Researcher: The target is a plant bHLH transcription factor ACT-like domain-containing protein from Trapa, possibly just one domain of it.

Target sequence: MEVSVETIDKGGFRVRMHSDTDCPGLLVLILEAFEGLGLEVSNARVSCEDSFHLEAVGGEDQKKDGVDAQKVKKTVLQAFKKWSES

Starting minibinder: GKREKIIPIEDAPPGSPLPPPPEEVDKYMKLPELKGKTLAEAVAIMEKEADKLAKELIEQGEEEVYIVMPYPVKVKGKWKLIIYRRKYEKEN

Predicted complex (target, then binder):
């Protein structure tokens, strides 16, 4: 699983995820991760064929109390770990 | 096991159903089952209902089923849709 998180204009975050295998049910866990951080998702794209690809933007125009890209990435990776253990 | 493939709408076969217009998506988000749900909860419900419908159609004799679902990703002021198709096939 490859994960990158970028800060973007308006103080939001762009999350990109890629895996060479399909990850059914992972999208819900990623959305829950955004909720847990208090970040409102403004858009997301998911492609799940023989691989998993996600691109999501959240947290635009929000206060960033204690939330930076590193924390977002860590939280998303924890969601993937939870998915992989289920 | 069943095979599940999700096809982004831009990669869907010709003649596949078009995504619904935004005003119709808002109607779906007002369904009693989705009232008071978070985005994650709403997506989980929709994925579960899509899987159930596809399995029923395959059991009725369909060889392939494509389920098109809108994923609403914004609740304040603007709708953003994540459109995907899941392909379900008979095993073997």
């Amino acid at each position: 699983m490859e994960v990158s998180v970028e800060t973007i204009d308006k103080g939001g975050f762009r999350v990109r995820m890629h895996s060479d295998t399909d990850c059914p049910g992972l999208l819900v866990l990623i959305l829950e991760a955004f909720e847990g951080l208090g970040l409102e998702v403004s858009n997301a794209r998911v492609s799940c064929e023989d691989s998993f690809h996600l691109e999501a933007v959240g947290g635009e125009d929000q206060k960033k109390d204690g939330v930076d890209a590193q924390k977002v990435k860590k939280t998303v990776l924890q969601a993937f770990k939870k998915w992989s253990e289920s | 096991g069943k095979r599940e493939k999700i096809i982004p709408i831009e990669d869907a076969p010709p003649g596949s159903p078009l995504p619904p217009p935004p005003e119709e998506v808002d109607k779906y988000m007002k369904l009693p089952e989705l009232k008071g749900k978070t985005l994650a909860e709403a997506v989980a419900i929709m994925e579960k209902e899509a899987d159930k419908l596809a399995k029923e159609l395959i059991e009725q004799g369909e060889e392939e089923v494509y389920i098109v679902m809108p994923y609403p990703v914004k609740v304040k002021g603007k709708w953003k849709l994540i459109i995907y198709r899941r392909k379900y096939e008979k095993e073997n």

Modeller: All structures and binding outcomes here are predictions, with no measurements behind them.

Researcher: Tell me plainly whether changing the binder's Ala40 to Gln helps or harms binding.

Modeller: It harms predicted binding. Ala40, in helix 2, rests against target Leu31, and with Gln the complex cannot be modelled reliably. The longer, polar side chain may fit poorly against that hydrophobic surface. The starting sequence remains the working design.

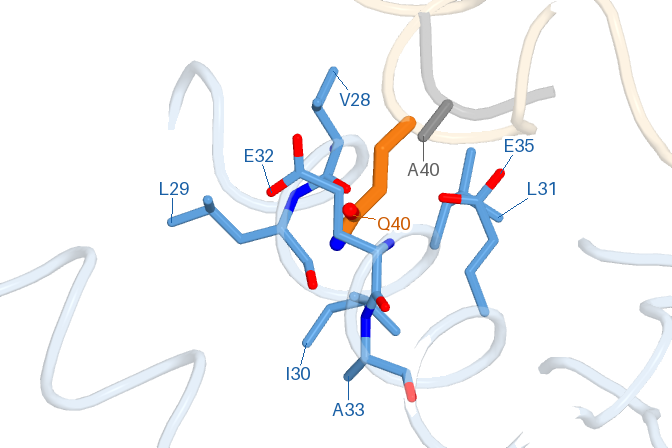
Ala40 to Gln, laid onto the earlier pose near target Leu31, Glu32 and Glu35, with the old side chain gray, the new one orange and target residues blue. The close-ups each come from a single predicted structure, whose polar contacts are dashed; a bond that most other predictions lack is treated as absent in the text.

Researcher: Explain what Glu4 to His and Lys76 to Gln do together.

Modeller: They leave predicted binding about the same and are not kept. Both lie in binder loops. Position 4 has no lasting target contact either way, and position 76 loses only a glancing one with target Glu40. Elsewhere, binder Ile6 meets target Ser47 and binder Lys78 pairs with Glu40, while binder Lys80 leaves target Ser42.

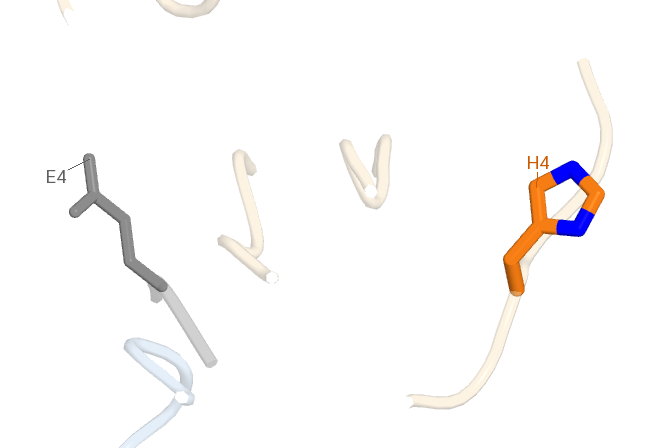
Glu4 to His, with the old binder laid onto the new pose and no target residue close enough to draw.

Researcher: How does Glu47 to Lys change affinity?

Modeller: It probably lowers it, as modelled, so it is dropped. This helix 2 glutamate only brushes target Leu27 and Val28, yet Lys leaves no dependable pose. Such light contacts don't explain the loss.

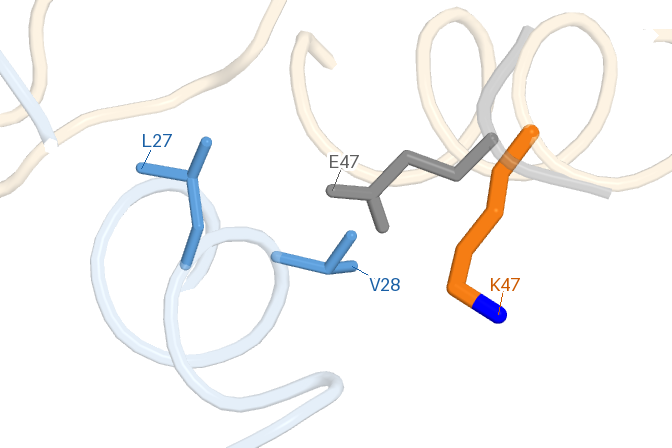
Glu47 to Lys, laid onto the earlier pose beside target Leu27 and Val28.

Researcher: Categorise Ala44 to Pro in the binder: affinity-enhancing, affinity-reducing or affinity-neutral.

Modeller: Affinity-reducing, by prediction, so Ala stays. It grazes target Val28, whereas the Pro variant has no convincing placement. Proline lacks a backbone amide hydrogen and may distort helix 2.

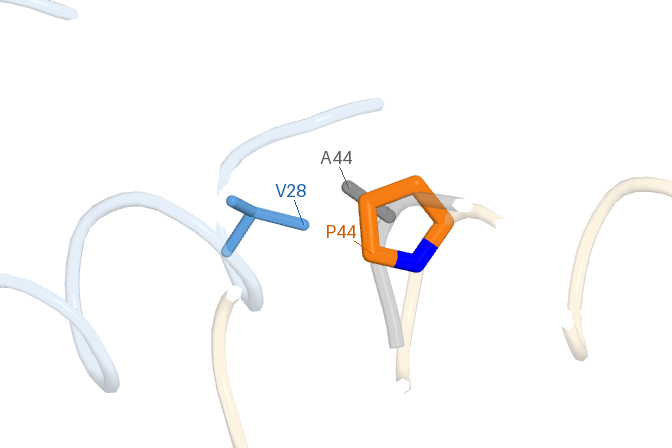
Ala44 to Pro beside target Val28.

Researcher: With Glu24 to Tyr and Glu89 to Met, would you call the binder stronger or weaker?

Modeller: Stronger, as computed, and this becomes the working design. Neither position, in helix 1 and strand 3 respectively, holds a target contact before or after. Binder Ile83 newly meets target Arg45, but the benefit seems indirect and cannot be assigned to either substitution.

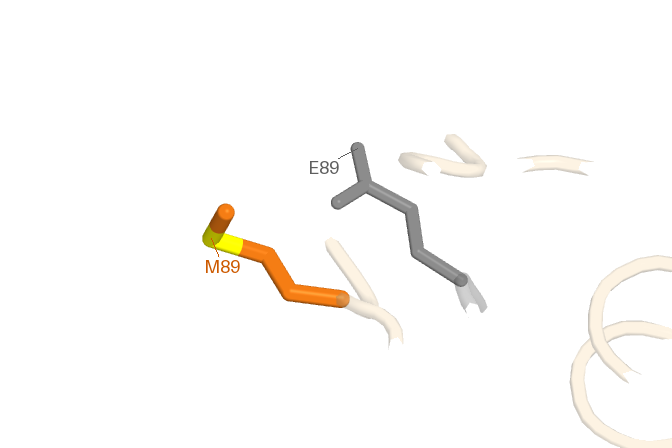
Glu89 to Met, with no target residue close enough to draw.

Researcher: Do Thr38 to Tyr, Leu39 to Gly and Ile82 to Tyr help or harm?

Modeller: They harm predicted binding greatly and are discarded. In the binder, loop residue Thr38 skims target Glu35, Leu39 in helix 2 lies against target Leu31 and Val41, and Ile82 in strand 3 covers target Ala44. Afterwards, no reliable pose emerges. Gly removes a hydrophobic side chain and the tyrosines may crowd the interface, but their effects can't be separated.

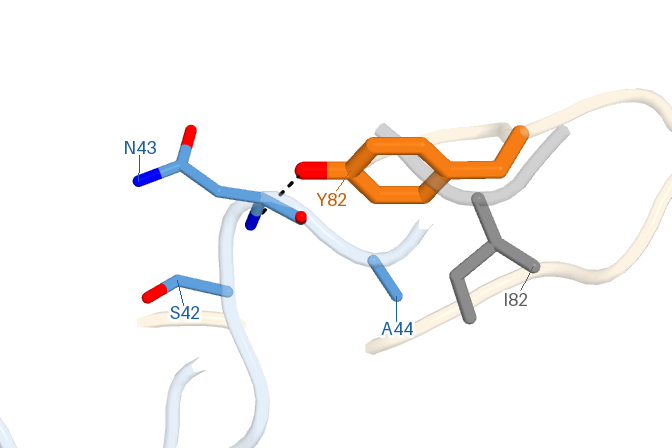
Ile82 to Tyr near target Ser42, Asn43 and Ala44.

Researcher: What does Leu81 to Glu do to binding?

Modeller: It enhances predicted binding and joins the working design. Leu81, in strand 3, hydrogen-bonds backbone to backbone with target Ala44; Glu keeps that bond and adds one to target Ser42. Binder Tyr84 also gains target Cys48, while binder Ile83 stops packing against Arg45. Since the added bond uses the backbone, Glu may help by letting the strands align better.

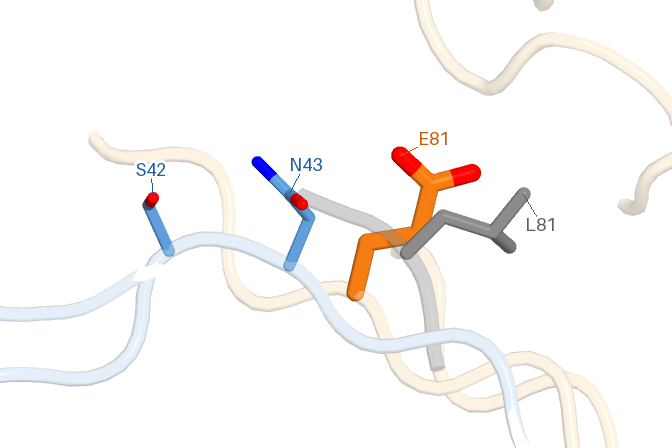
Leu81 to Glu beside target Ser42 and Asn43.

Researcher: How do Ala42 to Ile, Lys80 to Val and Ile83 to Glu change affinity?

Modeller: They probably raise it, by prediction, and all are carried forward. Position 42, in helix 2, stays off the target. In strand 3, position 80 trades a salt bridge with target Glu40 for hydrophobic contact with target Val41. Position 83 retains its backbone bonds to target Ala44 and Val46, now with a negative charge near target Arg45. Binder Thr38 and Lys87 gain contact with target Glu35 and Asp50 respectively, while binder Arg86 loses its packing against Cys48. This step cannot apportion the credit.

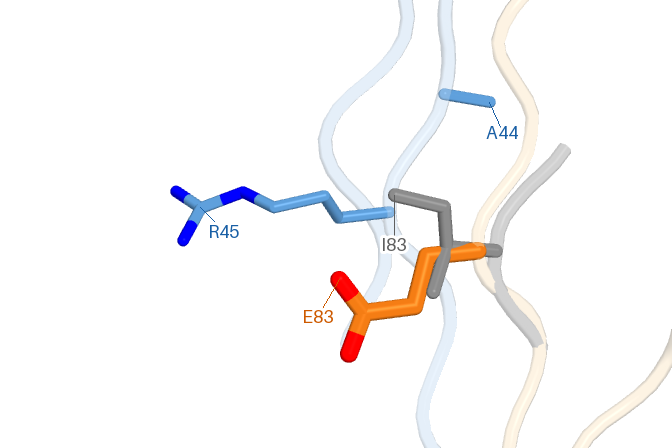
Ile83 to Glu beside target Ala44 and Arg45.

Researcher: How would you categorise Val80 to Ala?

Modeller: Affinity-reducing in the prediction, so Val stays. Ala meets target Ser42 instead of Val41, and binder Glu81 loses target Asn43, although binder Arg86 regains Cys48. Valine's branched side chain probably covers Val41 better and suits a strand.

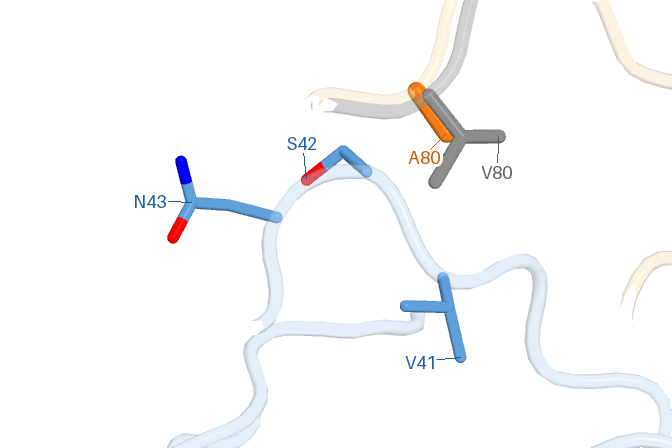
Val80 to Ala near target Val41, Ser42 and Asn43.

Researcher: Would Glu41 to Gln make a stronger or weaker binder?

Modeller: Stronger, as modelled, and the working design takes it. Neither side chain at this helix 2 position steadily touches the target, and binder Arg85 loses a salt bridge with target Glu49, so contacts don't explain the gain. Removing a negative charge might reduce repulsion from the acidic target helix nearby.

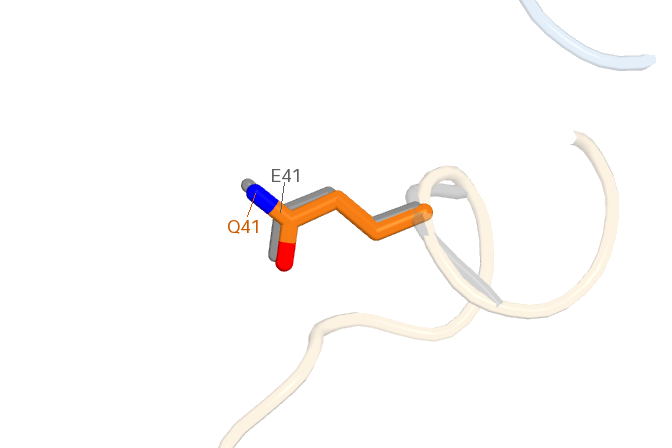
Glu41 to Gln, with no target residue near enough to show.

Researcher: Tell me whether Ala44 to Leu, Tyr84 to Phe and Arg86 to Phe help or harm.

Modeller: They do large harm to predicted binding and are dropped. Leu44 presses more fully on target Val28, and Phe86 on target Cys48. Position 84 keeps target Leu27 and Val46 but loses Cys48. Binder Arg85 gains target Ser47 and Glu49, while binder Glu81 loses Asn43. Added bulk or the missing tyrosine hydroxyl could be responsible.

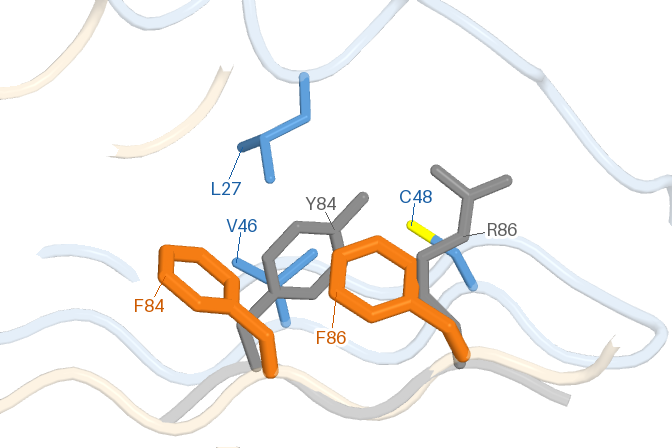
Tyr84 to Phe and Arg86 to Phe near target Leu27, Val46 and Cys48.

Researcher: Explain what Arg86 to Phe does alone.

Modeller: It impairs predicted binding, so Arg stays. Arg86, in strand 3, grazes target Cys48, and Phe only grazes Cys48 and Glu49. Meanwhile, binder Glu83 loses its packing with target Arg45, and binder Tyr84 with Cys48. The ring seems to unsettle its neighbours for little return.

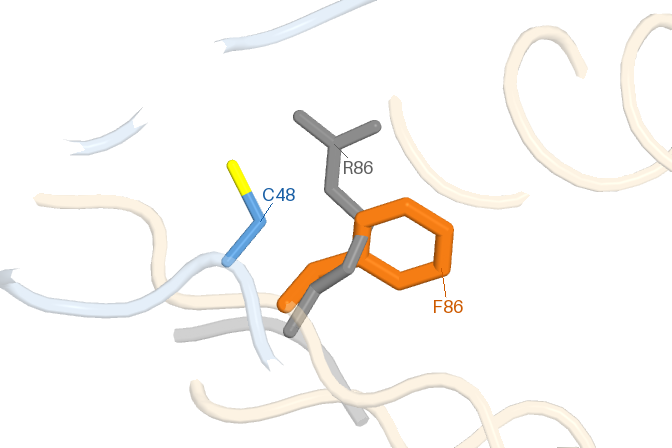
Arg86 to Phe beside target Cys48.

Researcher: How do Glu81 to Ile and Ile82 to Leu change affinity?

Modeller: The modelling suggests they lower it, so neither is kept. Position 81 retains its backbone bonds and its contact with target Asn43, and position 82 still covers target Ala44. The contacts offer no explanation, though Glu also did better than the hydrophobic Leu at 81.

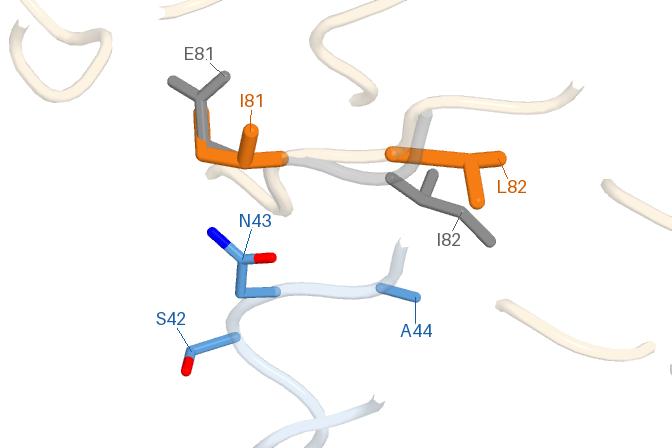
Glu81 to Ile and Ile82 to Leu along target Ser42, Asn43 and Ala44.

Researcher: Which category fits Glu83 to Arg?

Modeller: Affinity-reducing, as computed, so Glu remains. In the working design it lies against target Arg45 and forms a salt bridge with it. Arg keeps the backbone bonds but loses both those interactions, probably because like charges repel. A restored bridge between binder Arg85 and target Glu49 doesn't compensate.

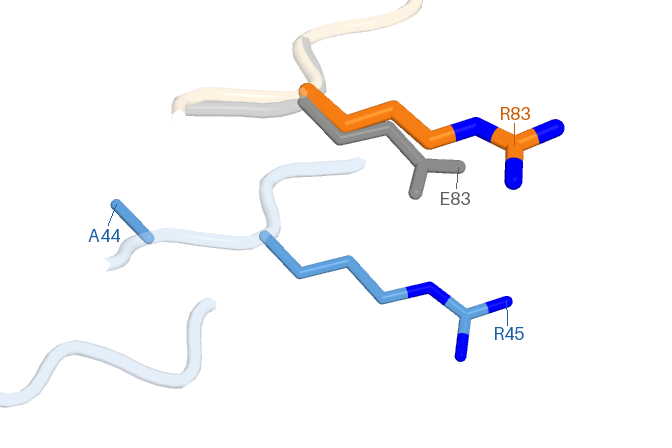
Glu83 to Arg beside target Ala44 and Arg45.

Researcher: Would Val43 to Tyr, Lys78 to Tyr and Lys87 to Leu give a stronger or weaker binder?

Modeller: Much weaker, by prediction, and none is retained. Tyr43, in helix 2, still contacts target Leu27 and Leu31, and binder Ala40 and Ala44 gain target Glu32 and Val28 respectively. But replacing the strand 3 lysines removes salt bridges from position 78 to target Glu40 and from 87 to target Asp50. That plausibly hurts, though tyrosine's bulk at 43 may also contribute.

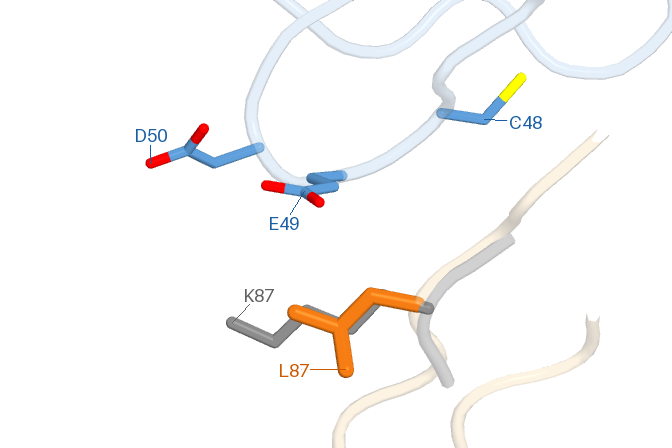
Lys87 to Leu near target Cys48, Glu49 and Asp50.

Researcher: Does Ala40 to Asn help or harm?

Modeller: It harms predicted binding severely, so Ala stays. Ala40 touches target Leu31 and hydrogen-bonds through its backbone to target Glu35. Asn contacts Leu31, adds Glu32 and also bonds to Glu35, so the loss isn't evident from contacts. Together with the Gln result, it suggests this spot prefers something small and nonpolar.

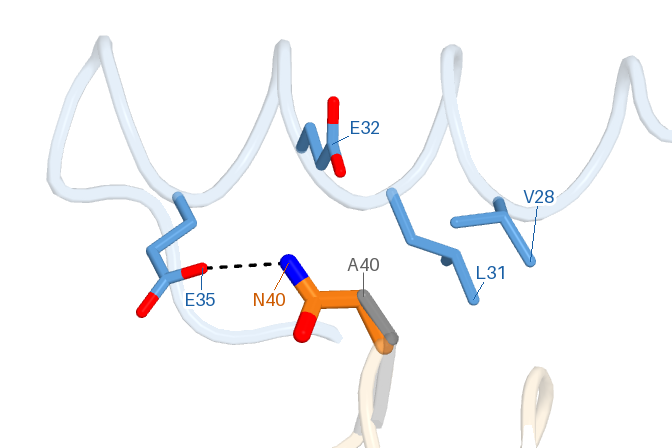
Ala40 to Asn among target Val28, Leu31, Glu32 and Glu35.

Researcher: Explain what Glu81 to Met and Arg86 to Phe do together.

Modeller: They impair predicted binding and are left out. Met81 preserves the backbone bonds and the contact with target Asn43, Phe86 settles against target Cys48, and binder Arg85 pairs with target Glu49. However, binder Glu83 and Tyr84 lose the same packing as with Phe86 alone, so Met need not be the cause.

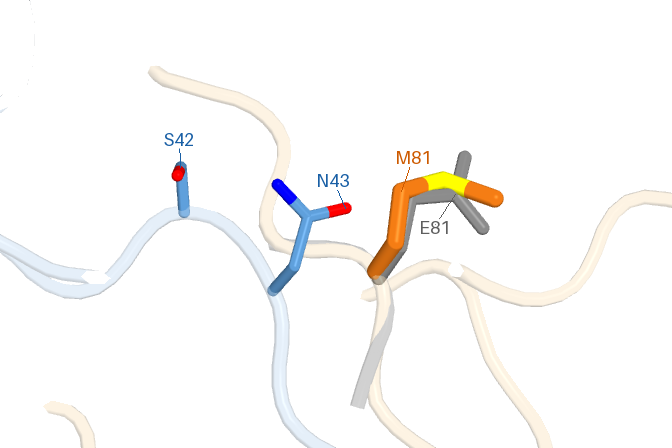
Glu81 to Met beside target Ser42 and Asn43.

Researcher: Which design comes out best, and what does this target want?

Modeller: The best carries Glu24 to Tyr, Glu41 to Gln, Ala42 to Ile, Lys80 to Val, Leu81 to Glu, Ile83 to Glu and Glu89 to Met. It is predicted to bind far better than the start, with a confidently modelled interface.

Its sequence: GKREKIIPIEDAPPGSPLPPPPEYVDKYMKLPELKGKTLAQIVAIMEKEADKLAKELIEQGEEEVYIVMPYPVKVKGKWVEIEYRRKYMKEN

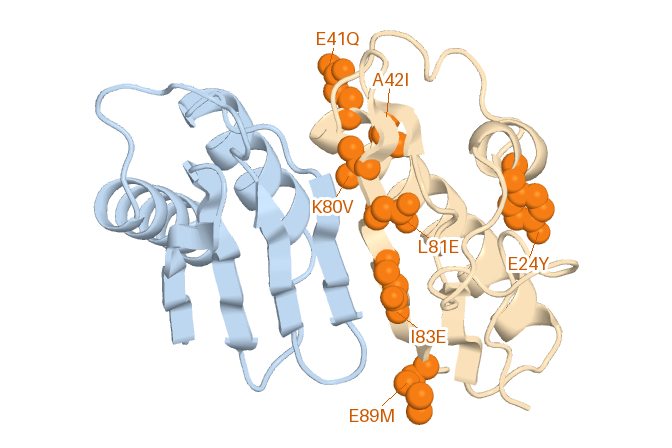
The whole final complex, with the target pale blue, the binder pale orange and side chains that differ from the start as orange spheres.

The predictions favor a binder strand paired with the target's strand, with binder positions 81, 83, 85 and 87 making backbone bonds to target Ser42, Ala44, Val46 and Cys48. Along it, they favor hydrophobic Val80 against target Val41, Ile82 against Ala44, and aromatic Tyr84 against Leu27, Val46 and Cys48. Glu is preferred at 81, and charges should be complementary: binder Glu83 opposite target Arg45, Lys78 opposite Glu40, and Lys87 opposite Asp50.

On binder helix 2, they favor nonpolar Leu39, Ala40 and Val43 over the target patch formed by Leu27, Leu31 and Val41, with binder Thr38 hydrogen-bonding to target Glu35. They argue against larger polar residues at binder position 40, Pro at 44, Lys at 47, Ala at 80, Arg at 83 and Phe at 86.